The target was a DUF7793 domain-containing protein from an uncultured Aureispira species, and the sequence used may represent a single domain of it. The binding site was a largely helical surface with a hydrophobic centre, charged edges and adjoining loops.

Target sequence: MEFETKEFMVRFLDERILIMKLKDSFKRVTKEGMIDCLEKMKELTDSNANSKAVIAHIVSLYVKKDVMRVFSDEPPHEAVRCSALVSASFIARNMAGIFLKMRKRFIPNDIPMQIFNTEEAALKWVYSILDSTP

Starting minibinder, 75 residues: GLEKELEALREKLRRQMDGLFDRVFALFERMKKAGEKPDEIESEENLEEFLRLSRKAYKALDDYKEAVDEAIRRH

The binder laid two helices and their connecting loop across this site. Its Phe21 and Phe50 rested on a nonpolar patch that included target Ile91, Met95, Ile98 and Met102, while its aspartates paired with target Lys65, Arg69, Lys101 and Arg105. All structures were modelled, and every outcome was a prediction drawn from those models, not a measurement. Substitutions were made only in the binder, each time on the current lead, which was initially the starting design.

## Candidate 1

With arginine in place of Phe50 and glutamate in place of Asp62, both in the second helix, the design ranked far worse. No reliable complex emerged. Phe50 had covered target Ile91, Asn94 and Met95, and burying a charge there was probably more disruptive than lengthening the acid that paired with target Lys101 and Arg105.

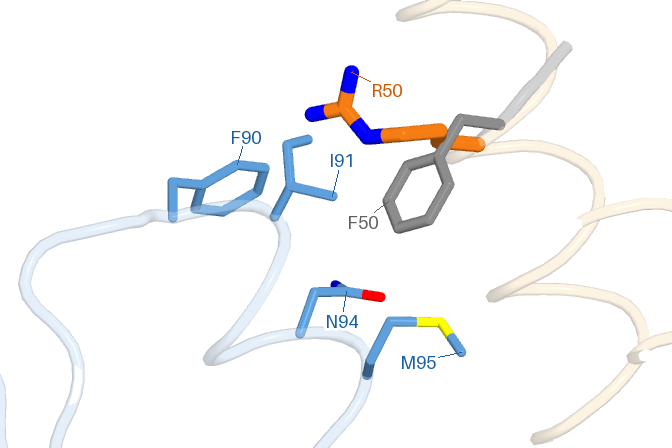
Arginine (orange) in place of Phe50 (gray), overlaid on the earlier design's pose, with target Phe90, Ile91, Asn94 and Met95 in blue. These views use one predicted model apiece and draw its polar contacts as dashes; a bond that most other predictions lack is treated as absent in the text.

## Candidate 2

Proline in place of both Asp18 and Asp39, with tyrosine in place of Phe28, was predicted to be very harmful. The binder could not be placed with confidence. Phe28 and the loop residue Asp39 had both touched target Leu61. Proline at position 18 could not keep the salt bridge to target Arg69 and may also have distorted the first helix.

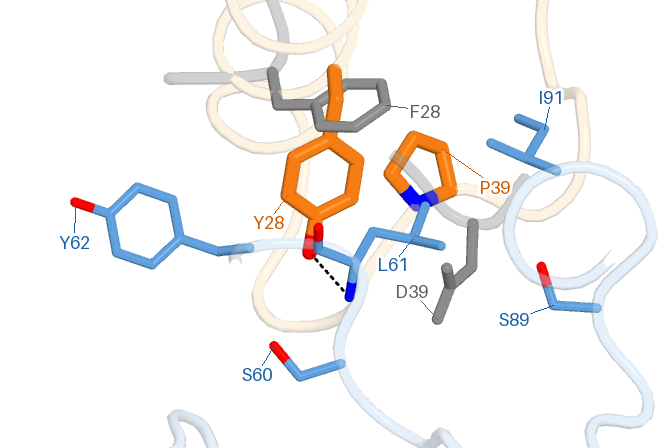
Tyrosine in place of Phe28 and proline in place of Asp39, near target Leu61, Tyr62, Ser89 and Ile91.

## Candidate 3

Leucine in place of Asp18 and glutamate in place of Phe50 ranked far worse, leaving the binding mode unresolved. The pair plausibly mismatched both surfaces, offering a hydrocarbon to target Arg69 and a carboxylate to target Ile91 and Met95.

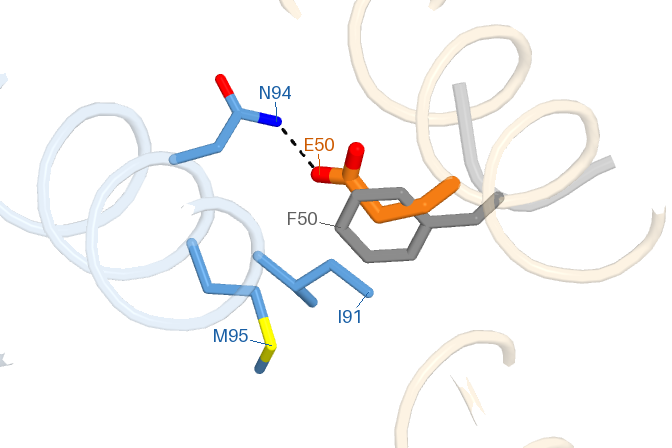
Glutamate in place of Phe50, beside target Ile91, Asn94 and Met95.

## Candidate 4

A design with methionine in place of Arg10 and phenylalanine in place of Ser54 was predicted to bind much more weakly. Its position on the target was uncertain. Arg10 had leaned on target Phe106, and Ser54 had hydrogen-bonded to target Asn94. A phenyl ring could not make that bond and may have been too large for the space.

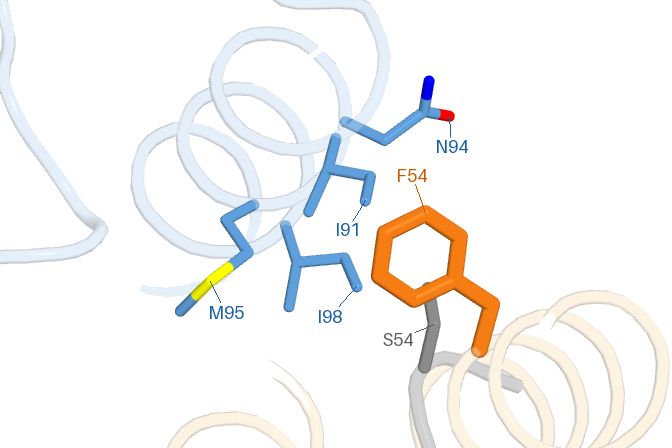
Phenylalanine in place of Ser54, with target Ile91, Asn94, Met95 and Ile98.

## Candidate 5

Tryptophan in place of both Val24 and Phe50 ranked worse. Trp24 reached target Ile98 as well as Met95, but Trp50 lost touch with target Asn94. Binder Phe25, Phe28 and Asp39 also parted from target Met95, Ile91 and Leu61, respectively, suggesting that the larger rings held their neighbours off the surface.

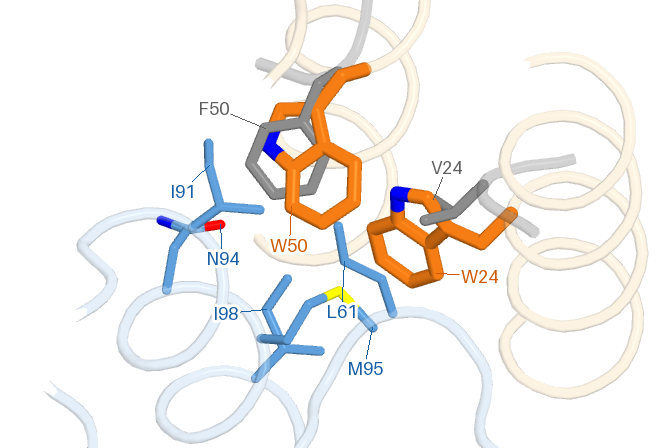
Tryptophan in place of Val24 and Phe50, around target Ile91, Asn94, Met95 and Ile98.

## Candidate 6

Tryptophan in place of Phe28, leucine in place of Phe50 and arginine in place of Leu51 were together predicted to be harmful. Trp28 exchanged packing against target Leu61 and Ile91 for a hydrogen-bonded contact with target Ser60. Leu50 met target Phe90 and Ile91 but missed Asn94 and Met95, and Arg51 found no lasting partner. Contact appeared to shift away from the centre of the patch.

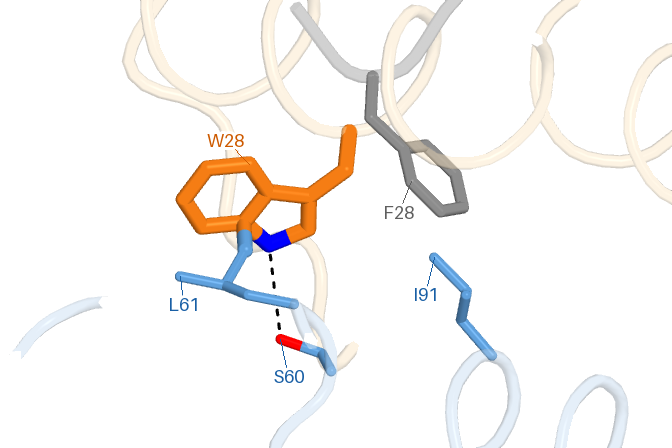
Tryptophan in place of Phe28, near target Ser60, Leu61 and Ile91.

## Candidate 7

The candidate carrying proline in place of Asp22 and glutamate in place of Phe25 ranked far worse and gave no dependable model. Asp22 had formed a salt bridge with target Lys65, and Phe25 had rested against target Val63 and Met95. Lost charge pairing, a kinked helix or an acid facing nonpolar residues could each have contributed.

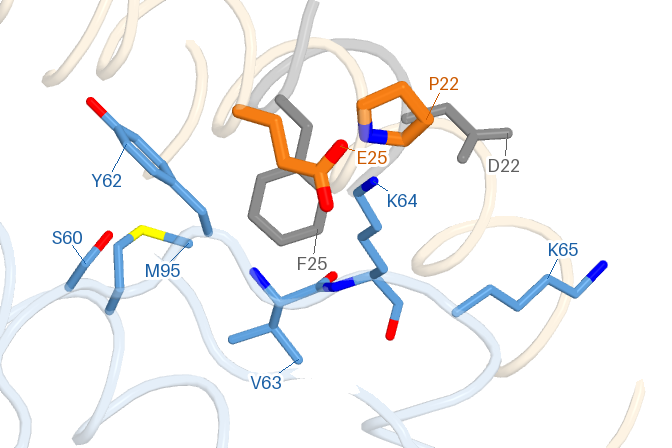
Glutamate in place of Phe25 and proline in place of Asp22, with target Val63, Lys65 and Met95.

## Candidate 8

Phenylalanine in place of both Asp18 and binder Leu61 was predicted to weaken binding greatly. No convincing arrangement was found. The leucine had fitted against target Lys101 and Met102, with its backbone bonded to target Arg105. A ring may have crowded that spot, while the other substitution removed the charge facing target Arg69.

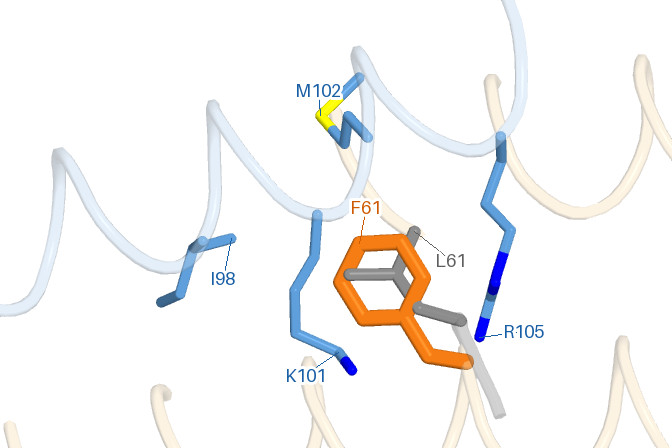
Phenylalanine in place of binder Leu61, among target Ile98, Lys101, Met102 and Arg105.

## Candidate 9

Aspartate in place of Arg10, serine in place of Val24 and tryptophan in place of binder Leu61 ranked far worse. The complex was too uncertain to interpret directly. The two shorter side chains probably offered less surface to target Phe106 and Met95, and tryptophan may have overfilled the space beside target Met102.

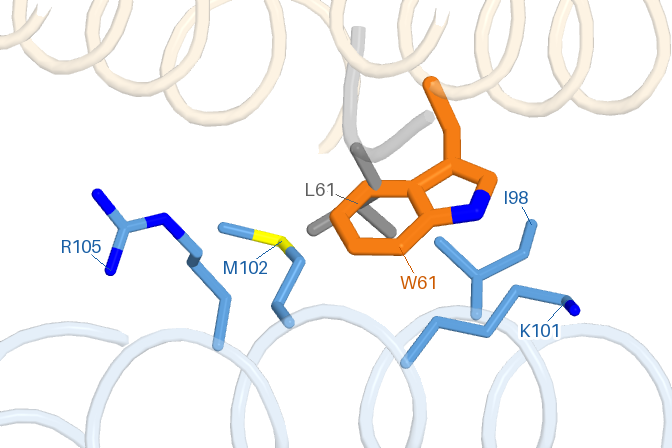
Tryptophan in place of binder Leu61, beside target Ile98, Lys101, Met102 and Arg105.

## Candidate 10

With tyrosine in place of Phe50 and phenylalanine in place of Tyr58, the design ranked better and became the current lead. Tyr50 kept the packing against target Ile91, Asn94 and Met95 and added hydrogen bonds to Asn94 and the Met95 backbone. Phe58 gave up a bond to the backbone of target Ile98 but still covered target Gly97, Ile98 and Lys101. The hydroxyl seemed more useful at position 50, although neither substitution was tested alone.

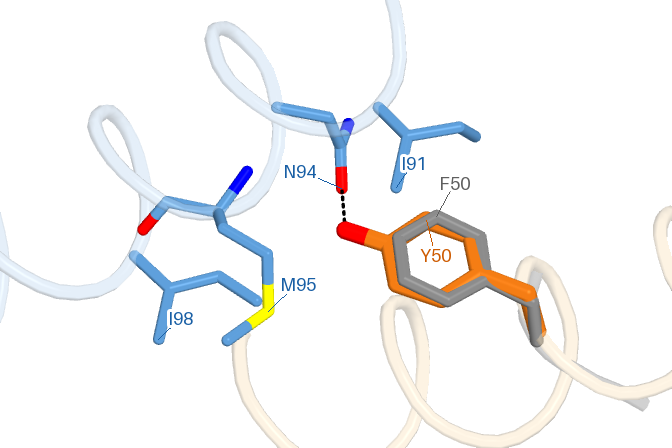
Tyrosine in place of Phe50, with target Ile91, Asn94, Met95 and Ile98.

## Candidate 11

Methionine in place of both Tyr50 and Ala57 was predicted to be very harmful, and the binder no longer adopted a clear position. Methionine lacked the ring and hydroxyl that had engaged target Asn94 and Met95. At position 57, where alanine had already touched target Ile98, there may have been little room for more.

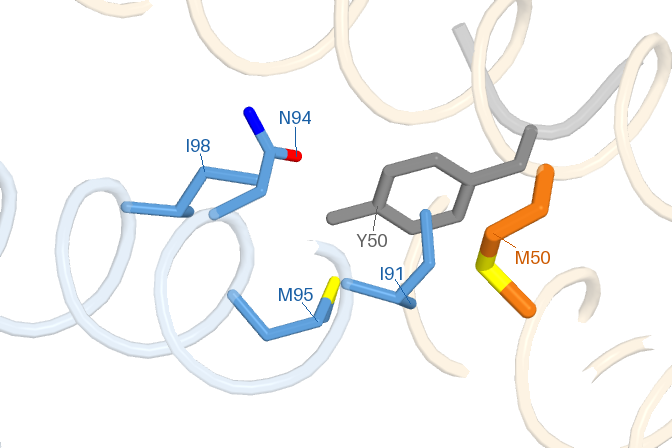
Methionine in place of Tyr50, near target Ile91, Asn94, Met95 and Ile98.

## Candidate 12

Leucine in place of Phe25 and isoleucine in place of Lys32 were predicted to be harmless but brought no gain, and were not kept. In the current lead, Phe25 lay against target Val63 and Met68, whereas Leu25 only grazed target residues 62 to 65. Binder Phe28 also lost target Leu61. New packing between Ile32 and target Tyr62 may have offset these losses.

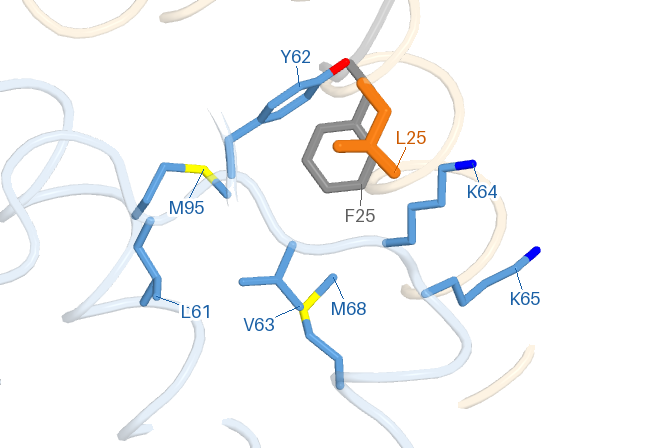
Leucine in place of Phe25, with target Tyr62, Val63, Lys64, Lys65 and Met68.

## Candidate 13

Leucine in place of both Met17 and Asp39, with tryptophan in place of Leu47, ranked far worse. Met17 had contacted target Met102, the Asp39 backbone had bonded to target Ser89, and Leu47 had only brushed target Ile91. Without a trustworthy model of the new complex, these contacts did not identify a cause.

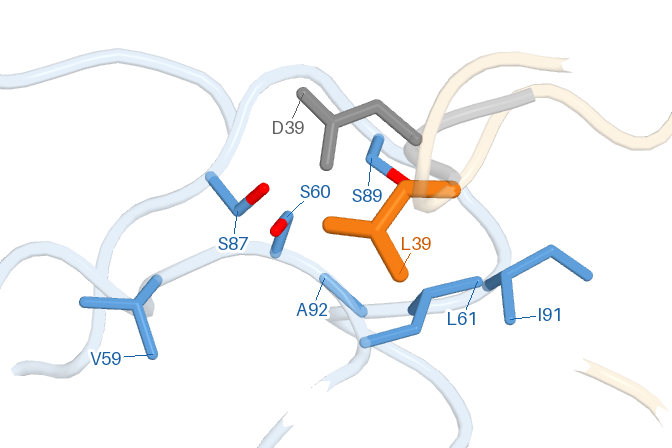
Leucine in place of Asp39, overlaid on the earlier design's pose near target Leu61, Ser89 and Ile91.

## Candidate 14

The design with asparagine in place of Phe25 and glutamate in place of Asp39 was predicted to bind more tightly, and both substitutions were carried forward. Asn25 sat against target Tyr62 and Val63 and hydrogen-bonded to the Val63 backbone, which a phenyl ring could not do. Glu39 kept the backbone bond to target Ser89 and reached target Leu61, while binder Phe21 gained contact with target Val63. A small amide apparently suited this loop's exposed backbone.

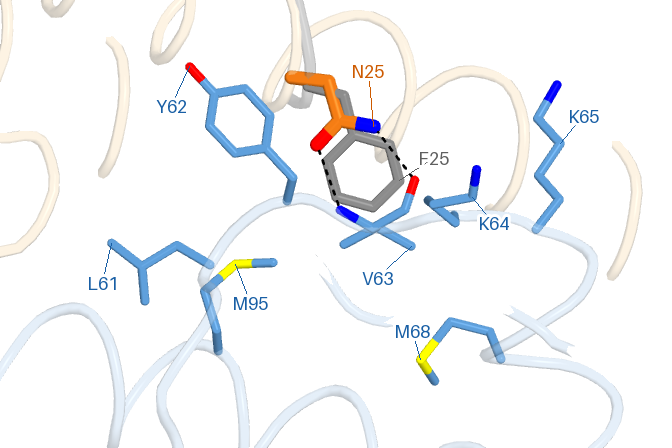
Asparagine in place of Phe25, beside target Tyr62, Val63 and Met68.

## Candidate 15

Alanine in place of Glu7, glutamate in place of Lys32 and threonine in place of Glu42 ranked better, and this candidate became the current lead. Lys32 had by then rested against target Tyr62, and Glu32 added a hydrogen bond to that contact. This was the likeliest source of the gain, since positions 7 and 42 made no persistent target contact before or after, though indirect effects remained possible.

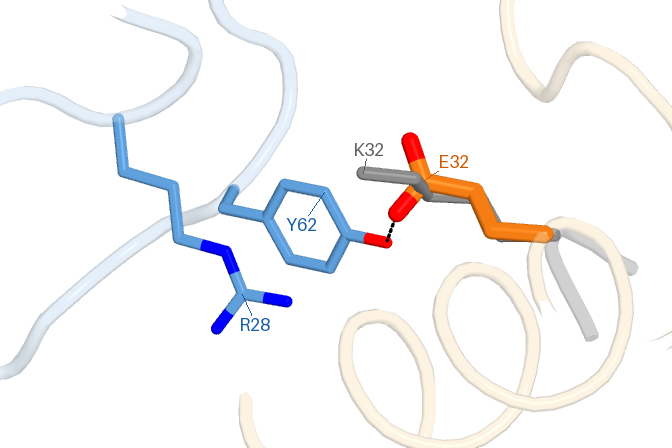
Glutamate in place of Lys32, with target Arg28 and Tyr62.

## Candidate 16

Tyrosine in place of Phe28 and glutamine in place of binder Lys65 were predicted to be very harmful. Tyr28 still touched target Leu61, Tyr62 and Ile91, and Gln65 added a hydrogen bond to target Arg105. However, target Tyr62 lost its bonds to binder Glu32 and to the binder backbone at positions 28 and 29. The extra hydroxyl may have disturbed that network.

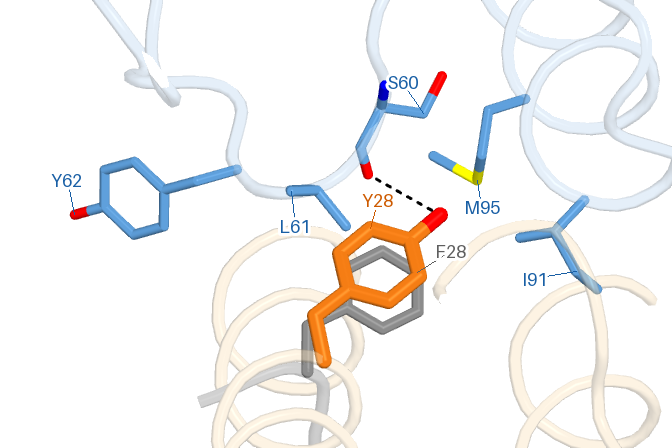
Tyrosine in place of Phe28, among target Leu61, Tyr62 and Ile91.

## Candidate 17

With tyrosine in place of Arg10, phenylalanine in place of Met17 and leucine in place of Phe58, much weaker binding was predicted. Tyr10 lacked the salt bridge that arginine made with target Asp73 in the current lead, and Leu58 no longer covered target Gly97. Phe17 reached target Ile98 as well as Met102, but binder Phe21 lost both, along with target Met95. The new ring had probably displaced its neighbour one helical turn away.

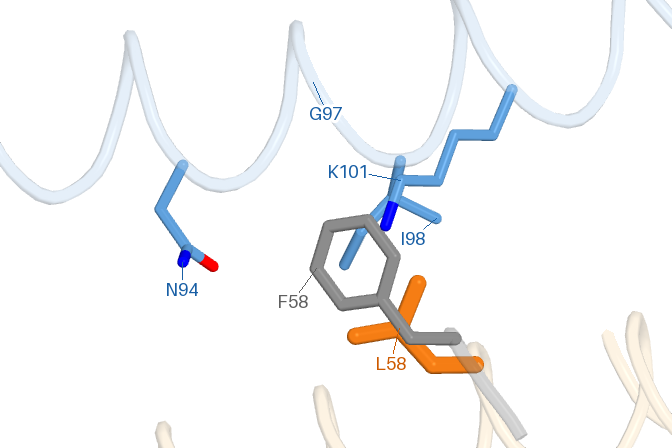
Leucine in place of Phe58, near target Gly97, Ile98 and Lys101.

## Candidate 18

Phenylalanine in place of Asn25, lysine in place of Glu32 and tyrosine in place of Phe58 restored three starting residues and ranked far worse. Tyr58 kept the same contacts as phenylalanine, so the cause more likely lay in the first helix. There the hydrogen bonds to target Tyr62 and Val63 disappeared, as did a salt bridge between binder Glu29 and target Arg28.

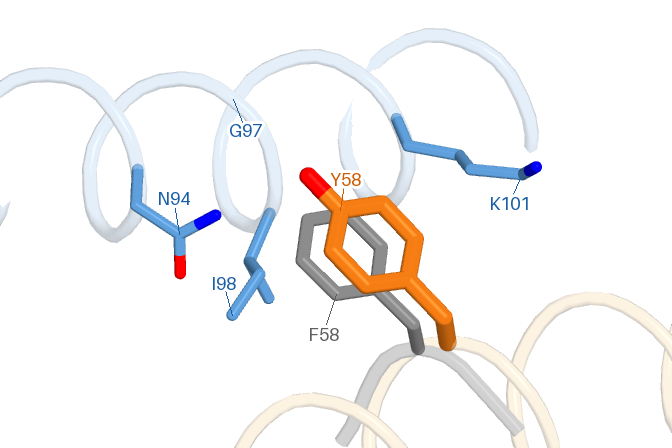
Tyrosine in place of Phe58, beside target Gly97, Ile98 and Lys101.

## Candidate 19

Glutamate in place of Asn25, threonine in place of Ile41 and arginine in place of Phe58 were predicted to be very harmful. Glu25 lost the bond to the backbone of target Val63, Thr41 left target Ile91, and binder Glu29 and Glu32 no longer bonded to target Tyr62. Arg58 traded packing against target Gly97 and Lys101 for hydrogen bonds to target Asn94. Neither these nor new contacts with target residues 89 to 91 appeared to compensate.

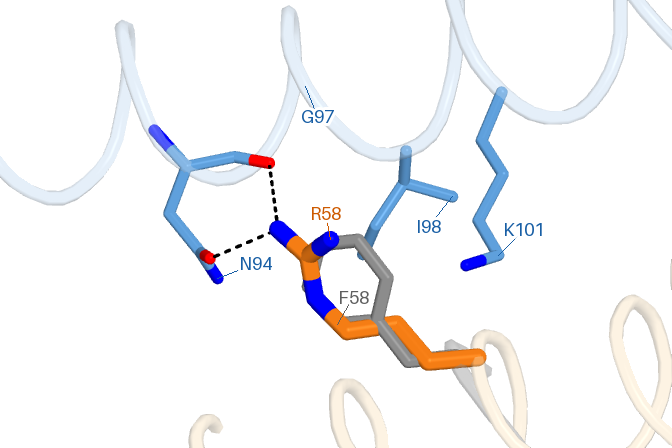
Arginine in place of Phe58, with target Asn94, Gly97, Ile98 and Lys101.

## The final design

Candidate 15 was the best overall, ranking far better than the starting design with a confidently predicted interface. It differed from the start by Ala7, Asn25, Glu32, Glu39, Thr42, Tyr50 and Phe58.

Final sequence: GLEKELAALREKLRRQMDGLFDRVNALFERMEKAGEKPEEITSEENLEEYLRLSRKAFKALDDYKEAVDEAIRRH

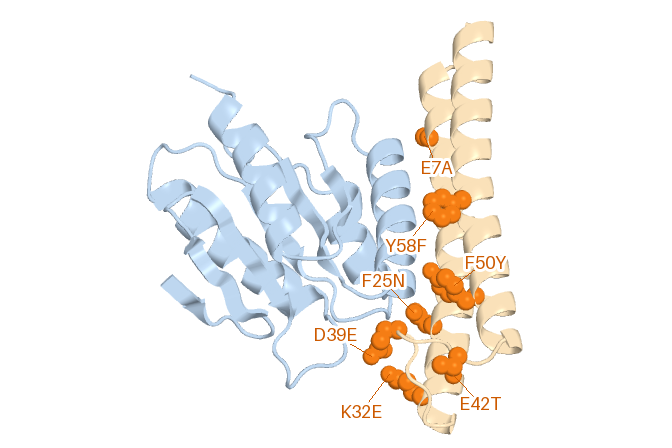
The final complex, with the target in pale blue, the binder in pale orange and side chains that differ from the start as orange spheres.

The predictions favored a closely fitted hydrophobic centre. Binder Phe21, never itself varied, contacted target Val63, Met68, Met95, Ile98, Phe99 and Met102, supported by binder Met17, Val24, Ala57 and Leu61. Position 50 did best with tyrosine, which combined ring packing with a hydrogen bond to target Asn94. Position 58 suited an aromatic ring over target Gly97, and binder Phe28 and Ile41 provided nonpolar cover for target Ile91.

Around that centre, the predictions favored specific polar partners: asparagine at position 25 for the backbone of target Val63, glutamate at 32 for target Tyr62, and a small serine at 54 for target Asn94. Acids at binder positions 18, 22, 29 and 62 matched the target's basic rim, while binder Arg10 and Arg14 paired with target Asp73.

The predictions disfavored designs with proline in the first helix, a charge at position 50, extra bulk at positions 17, 24, 54, 57 or 61, or a larger side chain at 28. Because substitutions always came in groups, these preferences were inferred rather than isolated. Overall, the favored designs added hydrogen bonds while leaving the central packing intact.